Researcher: The target is a gammaproteobacterial ATP-hydrolyzing DNA topoisomerase, possibly a single domain of it: MVSLSPSNRNQSFKHRLEKVLRRLEILKGLLIAYLNIDEVIEIIRYEDEPKAELMRRFALSDIQAEAILELRLRHLAKLEEIKLQAESDELEKERDSIEKLLNSPRRLNTLLKKEIEADAKEFGDERRSPIRPQRRGESG

The starting design is a 66-residue minibinder: STLLELADRLIELFEELFELKMIKADLKAQGDEEAAEAVEEAIEELEEYISEVMEEFFKELEEEEQ

Backbone model:
Amino acid sequence: MVSLSPSNRNQSFKHRLEKVLRRLEILKGLLIAYLNIDEVIEIIRYEDEPKAELMRRFALSDIQAEAILELRLRHLAKLEEIKLQAESDELEKERDSIEKLLNSPRRLNTLLKKEIEADAKEFGDERRSPIRPQRRGESG
Amino acid sequence: STLLELADRLIELFEELFELKMIKADLKAQGDEEAAEAVEEAIEELEEYISEVMEEFFKELEEEEQ
């Protein structure tokens, strides 16, 4: 049955609620990681059992610790991709990027960013949208 | 909708922040303190924006918990 009956609407609402609650649990775990980032990075880099240690030391749930470890895996995969691309003579480009970062007169747009919304960030014809710190991510 | 939008935005911002802090840690492990400090400036700007979005998120959360 594909049409929505009252019972099907309740199941759909319940499913959406569960997704929201899971996202909030993940957000809470990421906040804890943010507030303790140096220690978290040490655990990820050096502990034999980093998931268990994160859960023990910060009272994180399994889902929260797993979300933190997934961020590290994403970071490592990105670094590997960059190494493969830069395996050639990309050292000059990396140096240029570092020099650009160091000599950037700005703020970096990096916030130059917050741009969009974060544009300044708060205007846009967004005329009010701030700009996000990093271009990437989200314009939104 | 607003609470979900803010939660999604915060998750993305924390993901960006985590990436920047990992880059900073890698640069410090390599001994490149100047590059690490430049990344720190980007981190500080992002942290300010996160603080703004967190304030909106918790304000919206309080309104929905009534």
């Amino acid at each position: 049955m594909v049409s929505l009956s009252p019972s099907n609407r309740n199941q759909s609402f319940k499913h959406r609620l569960e997704k929201v609650l899971r996202r909030l649990e993940i957000l809470k775990g990421l906040l804890i990681a943010y507030l303790n980032i140096d220690e978290v990075i040490e655990i990820i880099r050096y502990e034999d059992e980093p998931k268990a240690e994160l859960m023990r030391r910060f009272a994180l749930s399994d889902i929260q610790a797993e979300a933190i470890l997934e961020l590290r895996l994403r970071h490592l995969a990105k670094l590997e991709e960059i190494k493969l691309q830069a395996e050639s003579d990309e050292l000059e480009k990396e140096r240029d990027s570092i020099e650009k970062l160091l000599n950037s007169p700005r703020r970096l747009n990096t916030l130059l960013k917050k741009e969009i919304e974060a544009d300044a960030k708060e205007f846009g014809d967004e005329r009010r949208s701030p700009i996000r710190p990093q271009r990437r991510g989200e314009s939104g | 909708s607003t609470l979900l939008e803010l939660a999604d935005r915060l998750i993305e911002l924390f993901e960006e922040l985590f990436e920047l802090k990992m880059i900073k840690a890698d640069l410090k492990a390599q001994g490149d303190e100047e590059a690490a400090e430049a990344v720190e400036e980007a981190i500080e700007e992002l942290e300010e924006y996160i603080s703004e979005v967190m304030e909106e998120f918790f304000k919206e959360l309080e309104e929905e918990e009534q």

How does it sit on the target?

Modeller: The predictions cannot place it with any certainty. All structures and binding effects here come from evaluating computer-generated interfaces, not from measurement.

Researcher: Each round builds on the best design so far, the parent. What does Phe57Tyr do in the binder's second helix?

Modeller: Predicted affinity is higher, and this becomes the parent. The binder now has a defined position, with Tyr57 against target Leu27. Tyrosine keeps the aromatic ring and adds a hydroxyl, which may suit a partly exposed site, but there are no reliable earlier contacts to compare.

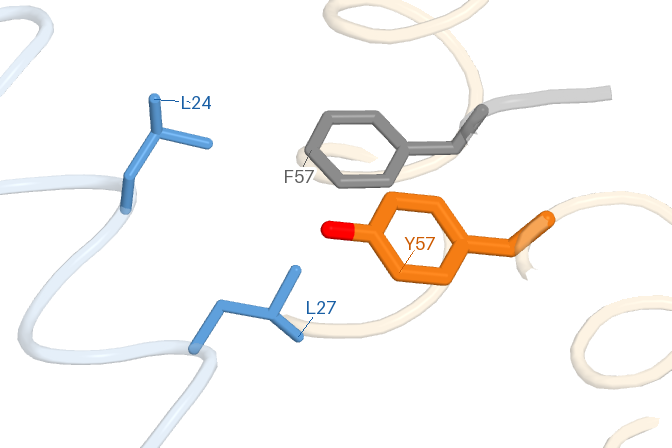
Phe57Tyr near target Leu24 and Leu27, with the old side chain gray, the new one orange and target residues blue. These views use one predicted model apiece and draw its polar contacts as dashes; the text counts only contacts that most of the models share.

Researcher: What about Glu19Gln, in the first helix?

Modeller: Predicted affinity is about the same, so the parent stays. Glu19 lies against target Arg74 and forms a salt bridge with it, whereas the neutral glutamine meets target Lys78. Binder Phe18 also loses target Tyr34, and binder Met22 loses target Arg72. This particular salt bridge appears dispensable.

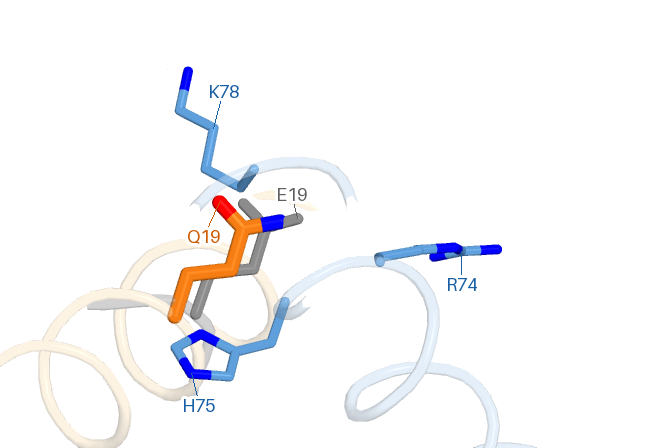
Glu19Gln with target Arg74, His75 and Lys78.

Researcher: And Asp8Ser, earlier in that helix?

Modeller: It lowers predicted affinity and is dropped. Asp8 makes a salt bridge with target Arg23, which the short, uncharged serine only grazes. Losing the charge pairing is the likely cost.

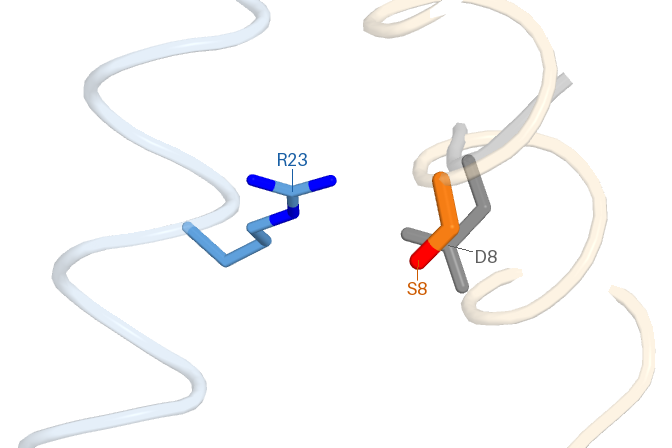
Asp8Ser beside target Arg23.

Researcher: How does Glu15Asp fare, midway along the first helix?

Modeller: Predicted affinity is far lower, so Glu15 stays. The glutamate rests against target Leu71 and Arg74 and pairs with the arginine's charge. With aspartate, the binder has no dependable placement. The charge is unchanged, so the side chain may be one carbon too short, and aspartate is also less favorable in a helix.

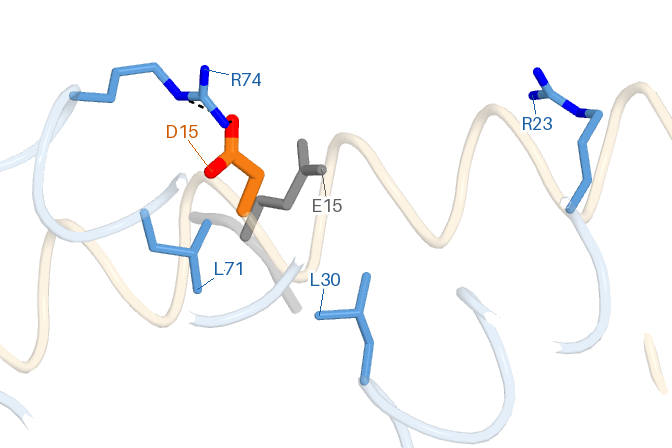
Glu15Asp with target Arg23, Leu30, Leu71 and Arg74.

Researcher: What happens with Leu10Pro, in the same helix?

Modeller: This gives much lower predicted affinity and is discarded. Leu10 makes a hydrophobic contact with target Leu27, while the proline variant finds no clear binding position. Proline lacks the backbone hydrogen bond donor that a helix relies on, so it probably distorts this stretch.

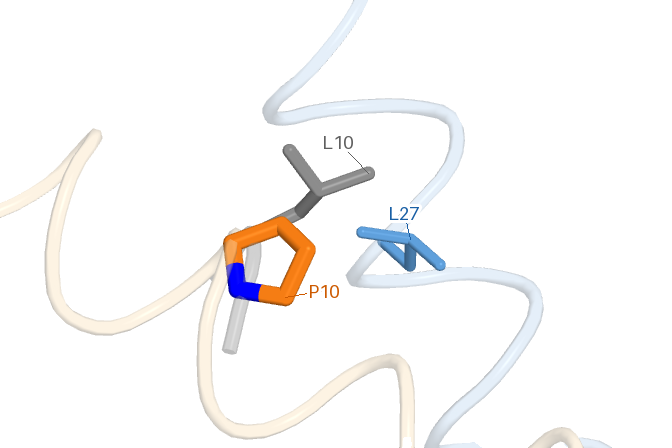
Leu10Pro beside target Leu27.

Researcher: Back at binder position 19, what does Glu19Met do?

Modeller: Predicted affinity is higher, making this the new parent. Methionine gives up the salt bridge but still lies along target Arg74, and it also reaches target Leu71 and His75. Its flexible, uncharged side chain may gain more from these new neighbors than the charge pair provides.

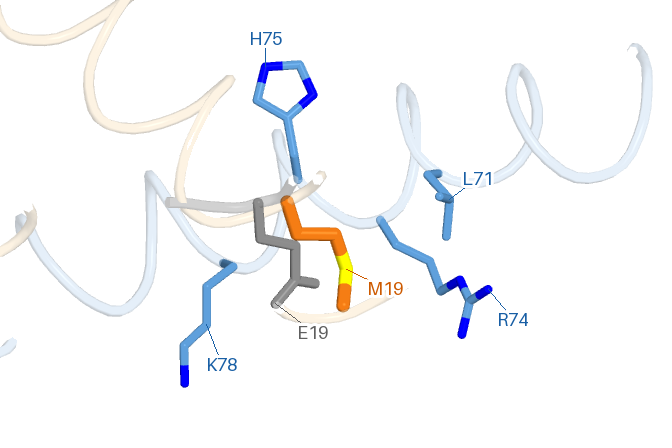
Glu19Met among target Leu71, Arg74, His75 and Lys78.

Researcher: And Leu10Ser on that parent?

Modeller: Predicted affinity comes out far lower, and leucine is kept. Serine still touches target Leu27, but binder Ile50 and Met54, on the second helix, both lose target Tyr34. As with proline, the trouble may be structural: a bulky, helix-favoring leucine could help hold the two helices in their binding arrangement.

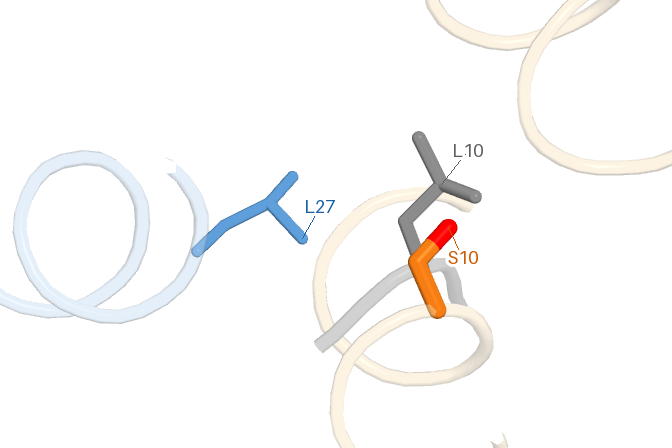
Leu10Ser beside target Leu27.

Researcher: What does the round with Phe14Asn, in the first helix, show?

Modeller: Much lower predicted affinity, so the parent stands. Phe14 covers a hydrophobic patch formed by target Leu27, Leu30, Leu31 and Tyr34. With asparagine, the binder's placement becomes uncertain. A small polar amide is presumably a poor cover for that surface.

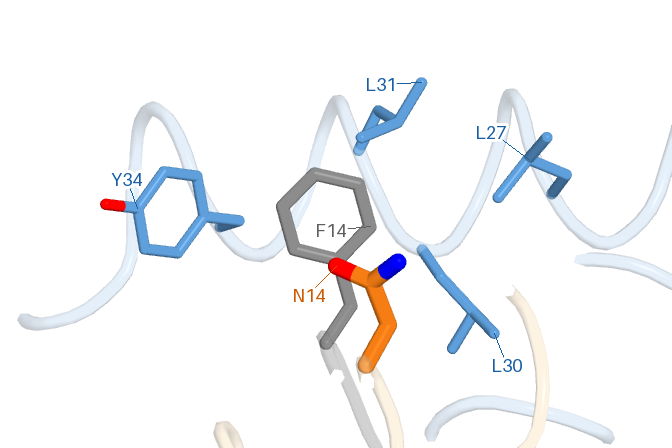
Phe14Asn with target Leu27, Leu30, Leu31 and Tyr34.

Researcher: How about Asp8Gln?

Modeller: Predicted affinity is far lower, and the replacement is set aside. Glutamine makes a hydrogen bond to target Arg23 in place of the salt bridge. Together with serine, it suggests that the negative charge matters here, though the contacts do not explain why glutamine costs more.

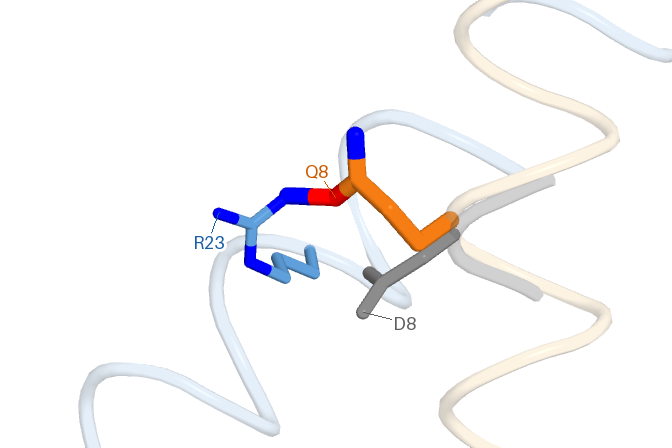
Asp8Gln beside target Arg23.

Researcher: What comes of Met19Asn?

Modeller: Predicted affinity is essentially unchanged, and Met19 remains. Asparagine loses target Leu71 and Arg74 but stays against His75 and hydrogen bonds to it. Binder Phe18 shifts from target Ala33 and Ile37 to Ile44 and Arg72, binder Met22 gains target Arg45, and binder Leu17 loses target Ile37. Methionine and asparagine both engage His75, unlike glutamate and glutamine, so that contact may matter more than hydrophobicity.

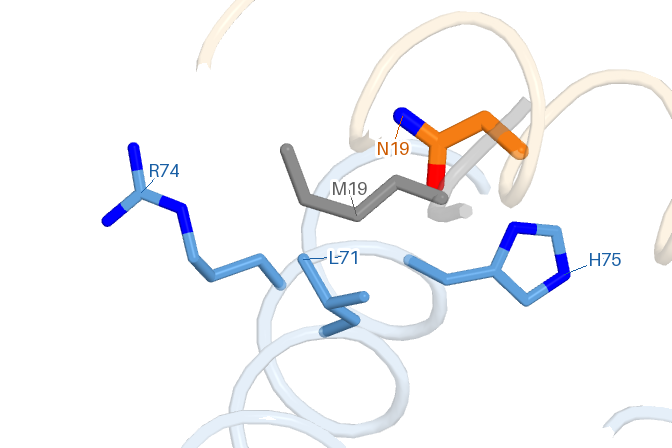
Met19Asn with target Leu71, Arg74 and His75.

Researcher: And Leu17Val, also in the first helix?

Modeller: With valine, predicted affinity is higher, and the replacement is carried forward. Both side chains sit against target Tyr34 and Ile37, but binder Glu47 now reaches Tyr34 too. The smaller residue may preserve the hydrophobic contact while letting the second helix approach.

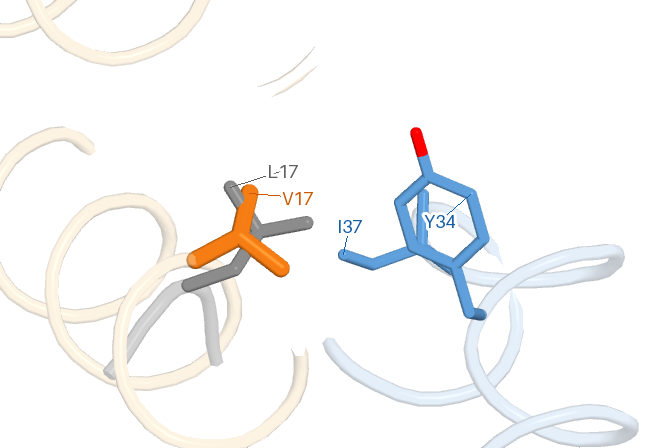
Leu17Val near target Tyr34 and Ile37.

Researcher: What does Ala7Tyr do, near the start of the first helix?

Modeller: It makes predicted affinity much lower and is not kept. Ala7 just brushes target Leu24 and Leu27, and the tyrosine variant cannot be placed reliably. A light contact need not mean spare room, and the large ring probably crowds the target helix.

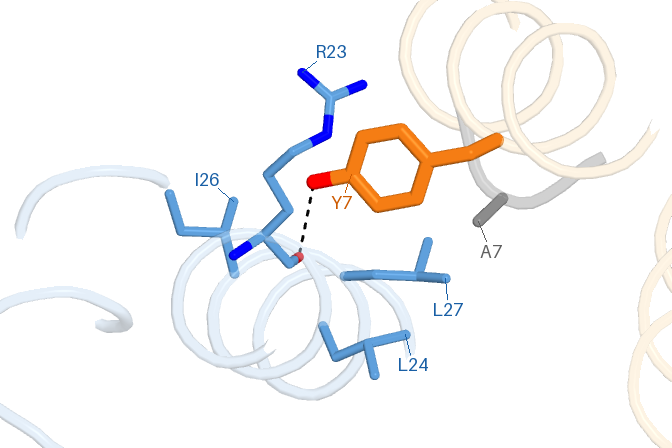
Ala7Tyr with target Arg23, Leu24, Ile26 and Leu27.

Researcher: And Leu4Val, a turn earlier?

Modeller: Predicted affinity is lower, so Leu4 stays. Leucine reaches target Val20, while valine makes no consistent contact with the target. Farther along, binder Ile23 loses target Lys78. Both side chains are hydrophobic, so leucine's extra length seems to count.

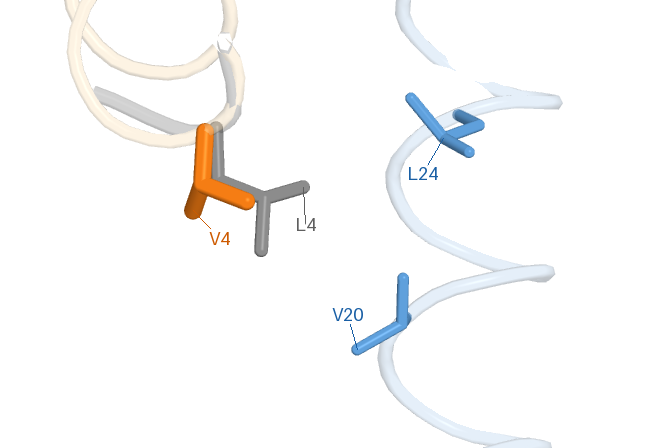
Leu4Val near target Val20 and Leu24.

Researcher: How does Glu15Met compare with the parent?

Modeller: Its predicted affinity is lower, and it is dropped. Methionine touches target Leu30, Leu71 and Arg74, but cannot form glutamate's salt bridge to Arg74. Binder Met19 gains target Lys78 and binder Met22 gains target Ile44, while binder Phe18 loses target Ile41. The added packing apparently fails to repay the lost charge pair. Considering aspartate too, this position seems to need both charge and reach.

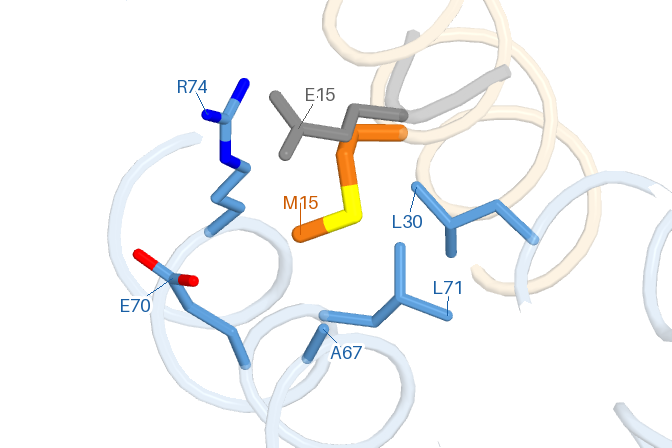
Glu15Met among target Leu30, Ala67, Glu70, Leu71 and Arg74.

Researcher: What about Phe14Leu?

Modeller: Predicted affinity holds about level, and the parent is retained. Leucine keeps target Leu30, Leu31 and Tyr34 but misses Leu27. Binder Met22 gains target Ile44, and binder Glu47 hydrogen bonds to Tyr34. Meanwhile, binder Val17 and Phe18 lose target Ile37 and Ile41 respectively, and binder Lys21 loses its salt bridge to target Asp38. Set beside asparagine, this suggests that hydrophobic bulk matters more than aromaticity.

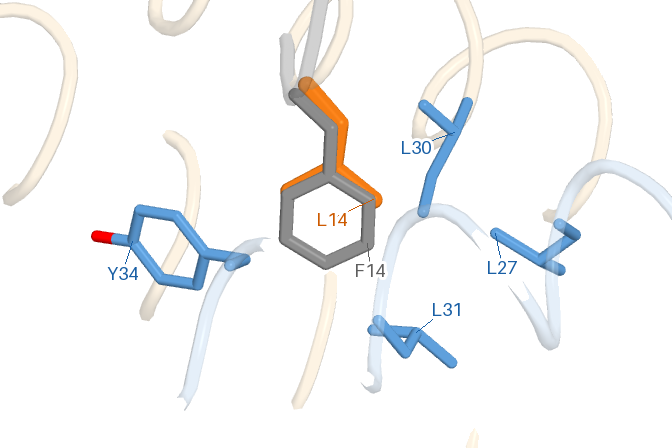
Phe14Leu with target Leu27, Leu30, Leu31 and Tyr34.

Researcher: What happens when Ile23Thr in the first helix comes with Glu47Met in the second?

Modeller: The pair gives higher predicted affinity, and both enter the parent. Ile23 rests on target Lys78 and Leu79, whereas threonine only skims target His75. Met47 lies against target Tyr34, as the glutamate does, and binder Met22 moves from target Ile41 to Ile44. Methionine may be a better partner for the aromatic ring, but neither replacement is tried alone, so the credit cannot be assigned.

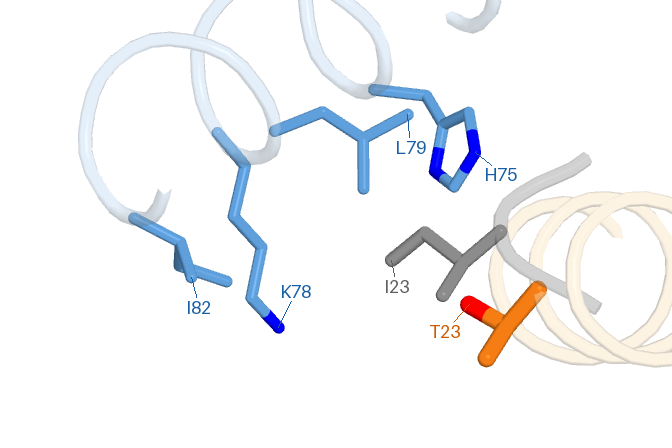
Ile23Thr with target His75, Lys78, Leu79 and Ile82.

Researcher: And Ala7Asp with Ile11Leu, both in the first helix?

Modeller: Predicted affinity is far lower, and neither is kept. Asp7 presses against target Leu27, which alanine only brushes. Leu11 keeps isoleucine's contacts with target Leu27 and Leu30 but loses Arg23. Binder Leu4, Leu10 and Met19 also lose target Val20, Leu27 and His75 respectively. A charge against a hydrophobic surface could be costly, though the changed shape at position 11 may contribute.

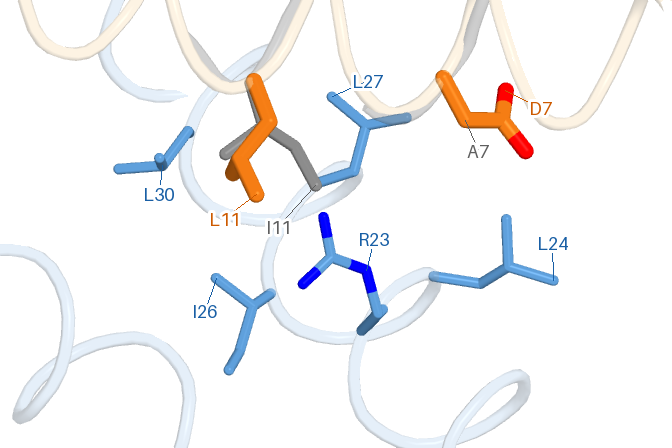
Ala7Asp and Ile11Leu with target Arg23, Leu24, Ile26, Leu27 and Leu30.

Researcher: What do Ile11Thr and Lys21Tyr do together in that helix?

Modeller: They leave predicted affinity about the same, so the parent stays. The smaller threonine loses target Arg23 and scarcely reaches Leu27 and Leu30, and binder Leu10 loses Leu27. Tyr21 keeps lysine's contacts with target Ile37 and Ile41 but lacks the salt bridge to Asp38. Both replacements may be tolerated, or their effects may cancel.

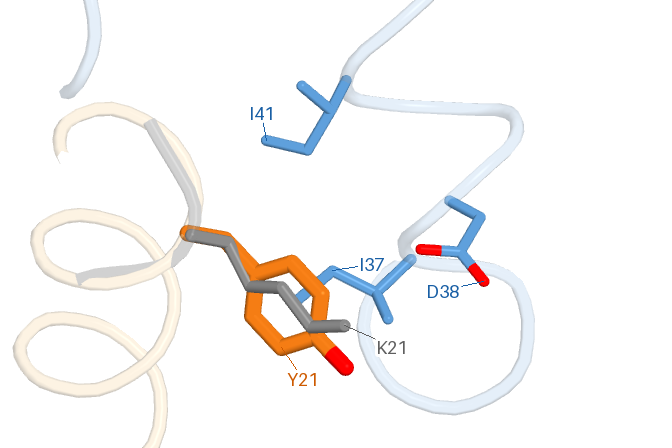
Lys21Tyr near target Ile37, Asp38 and Ile41.

Researcher: Which design is best overall?

Modeller: The one carrying Leu17Val, Glu19Met, Ile23Thr, Glu47Met and Phe57Tyr. Its predicted affinity is far higher than the starting design's, and its interface is modelled with confidence. Its sequence is: STLLELADRLIELFEEVFMLKMTKADLKAQGDEEAAEAVEEAIEELMEYISEVMEEYFKELEEEEQ

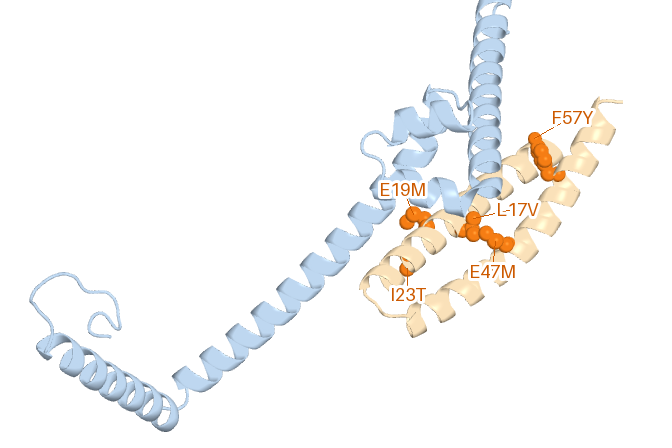
The whole final complex, with the target pale blue, the binder pale orange and side chains that differ from the start as orange spheres.

Researcher: So what does this target want from a binder?

Modeller: The predictions favor a helix that lays a hydrophobic face along the target. Binder Leu10, Ile11, Phe14 and Val17 cover the strip from target Leu27 to Ile37, and binder Phe18 and Met22 extend that face toward target Ile41, Ile44 and Leu71. From the second helix, Met47 and Ile50 meet target Tyr34, Met54 meets target Leu31, and Tyr57 meets target Leu27.

On the binder, the preference is for leucine at positions 4 and 10, a large hydrophobic residue at 14, valine over leucine at 17, tyrosine over phenylalanine at 57, and a side chain at 19 that engages target His75. The best-supported charge pairs are binder Asp8 with target Arg23 and binder Glu15 with target Arg74. Binder Lys21 and Asp26 also pair with target Asp38 and Arg45, though no round isolates their value.

The predictions argue against neutralizing binder position 8 or 15, shortening 4 or 15, putting proline or serine at 10, or placing a small polar residue at 14. Position 7 fares best kept small and probably uncharged.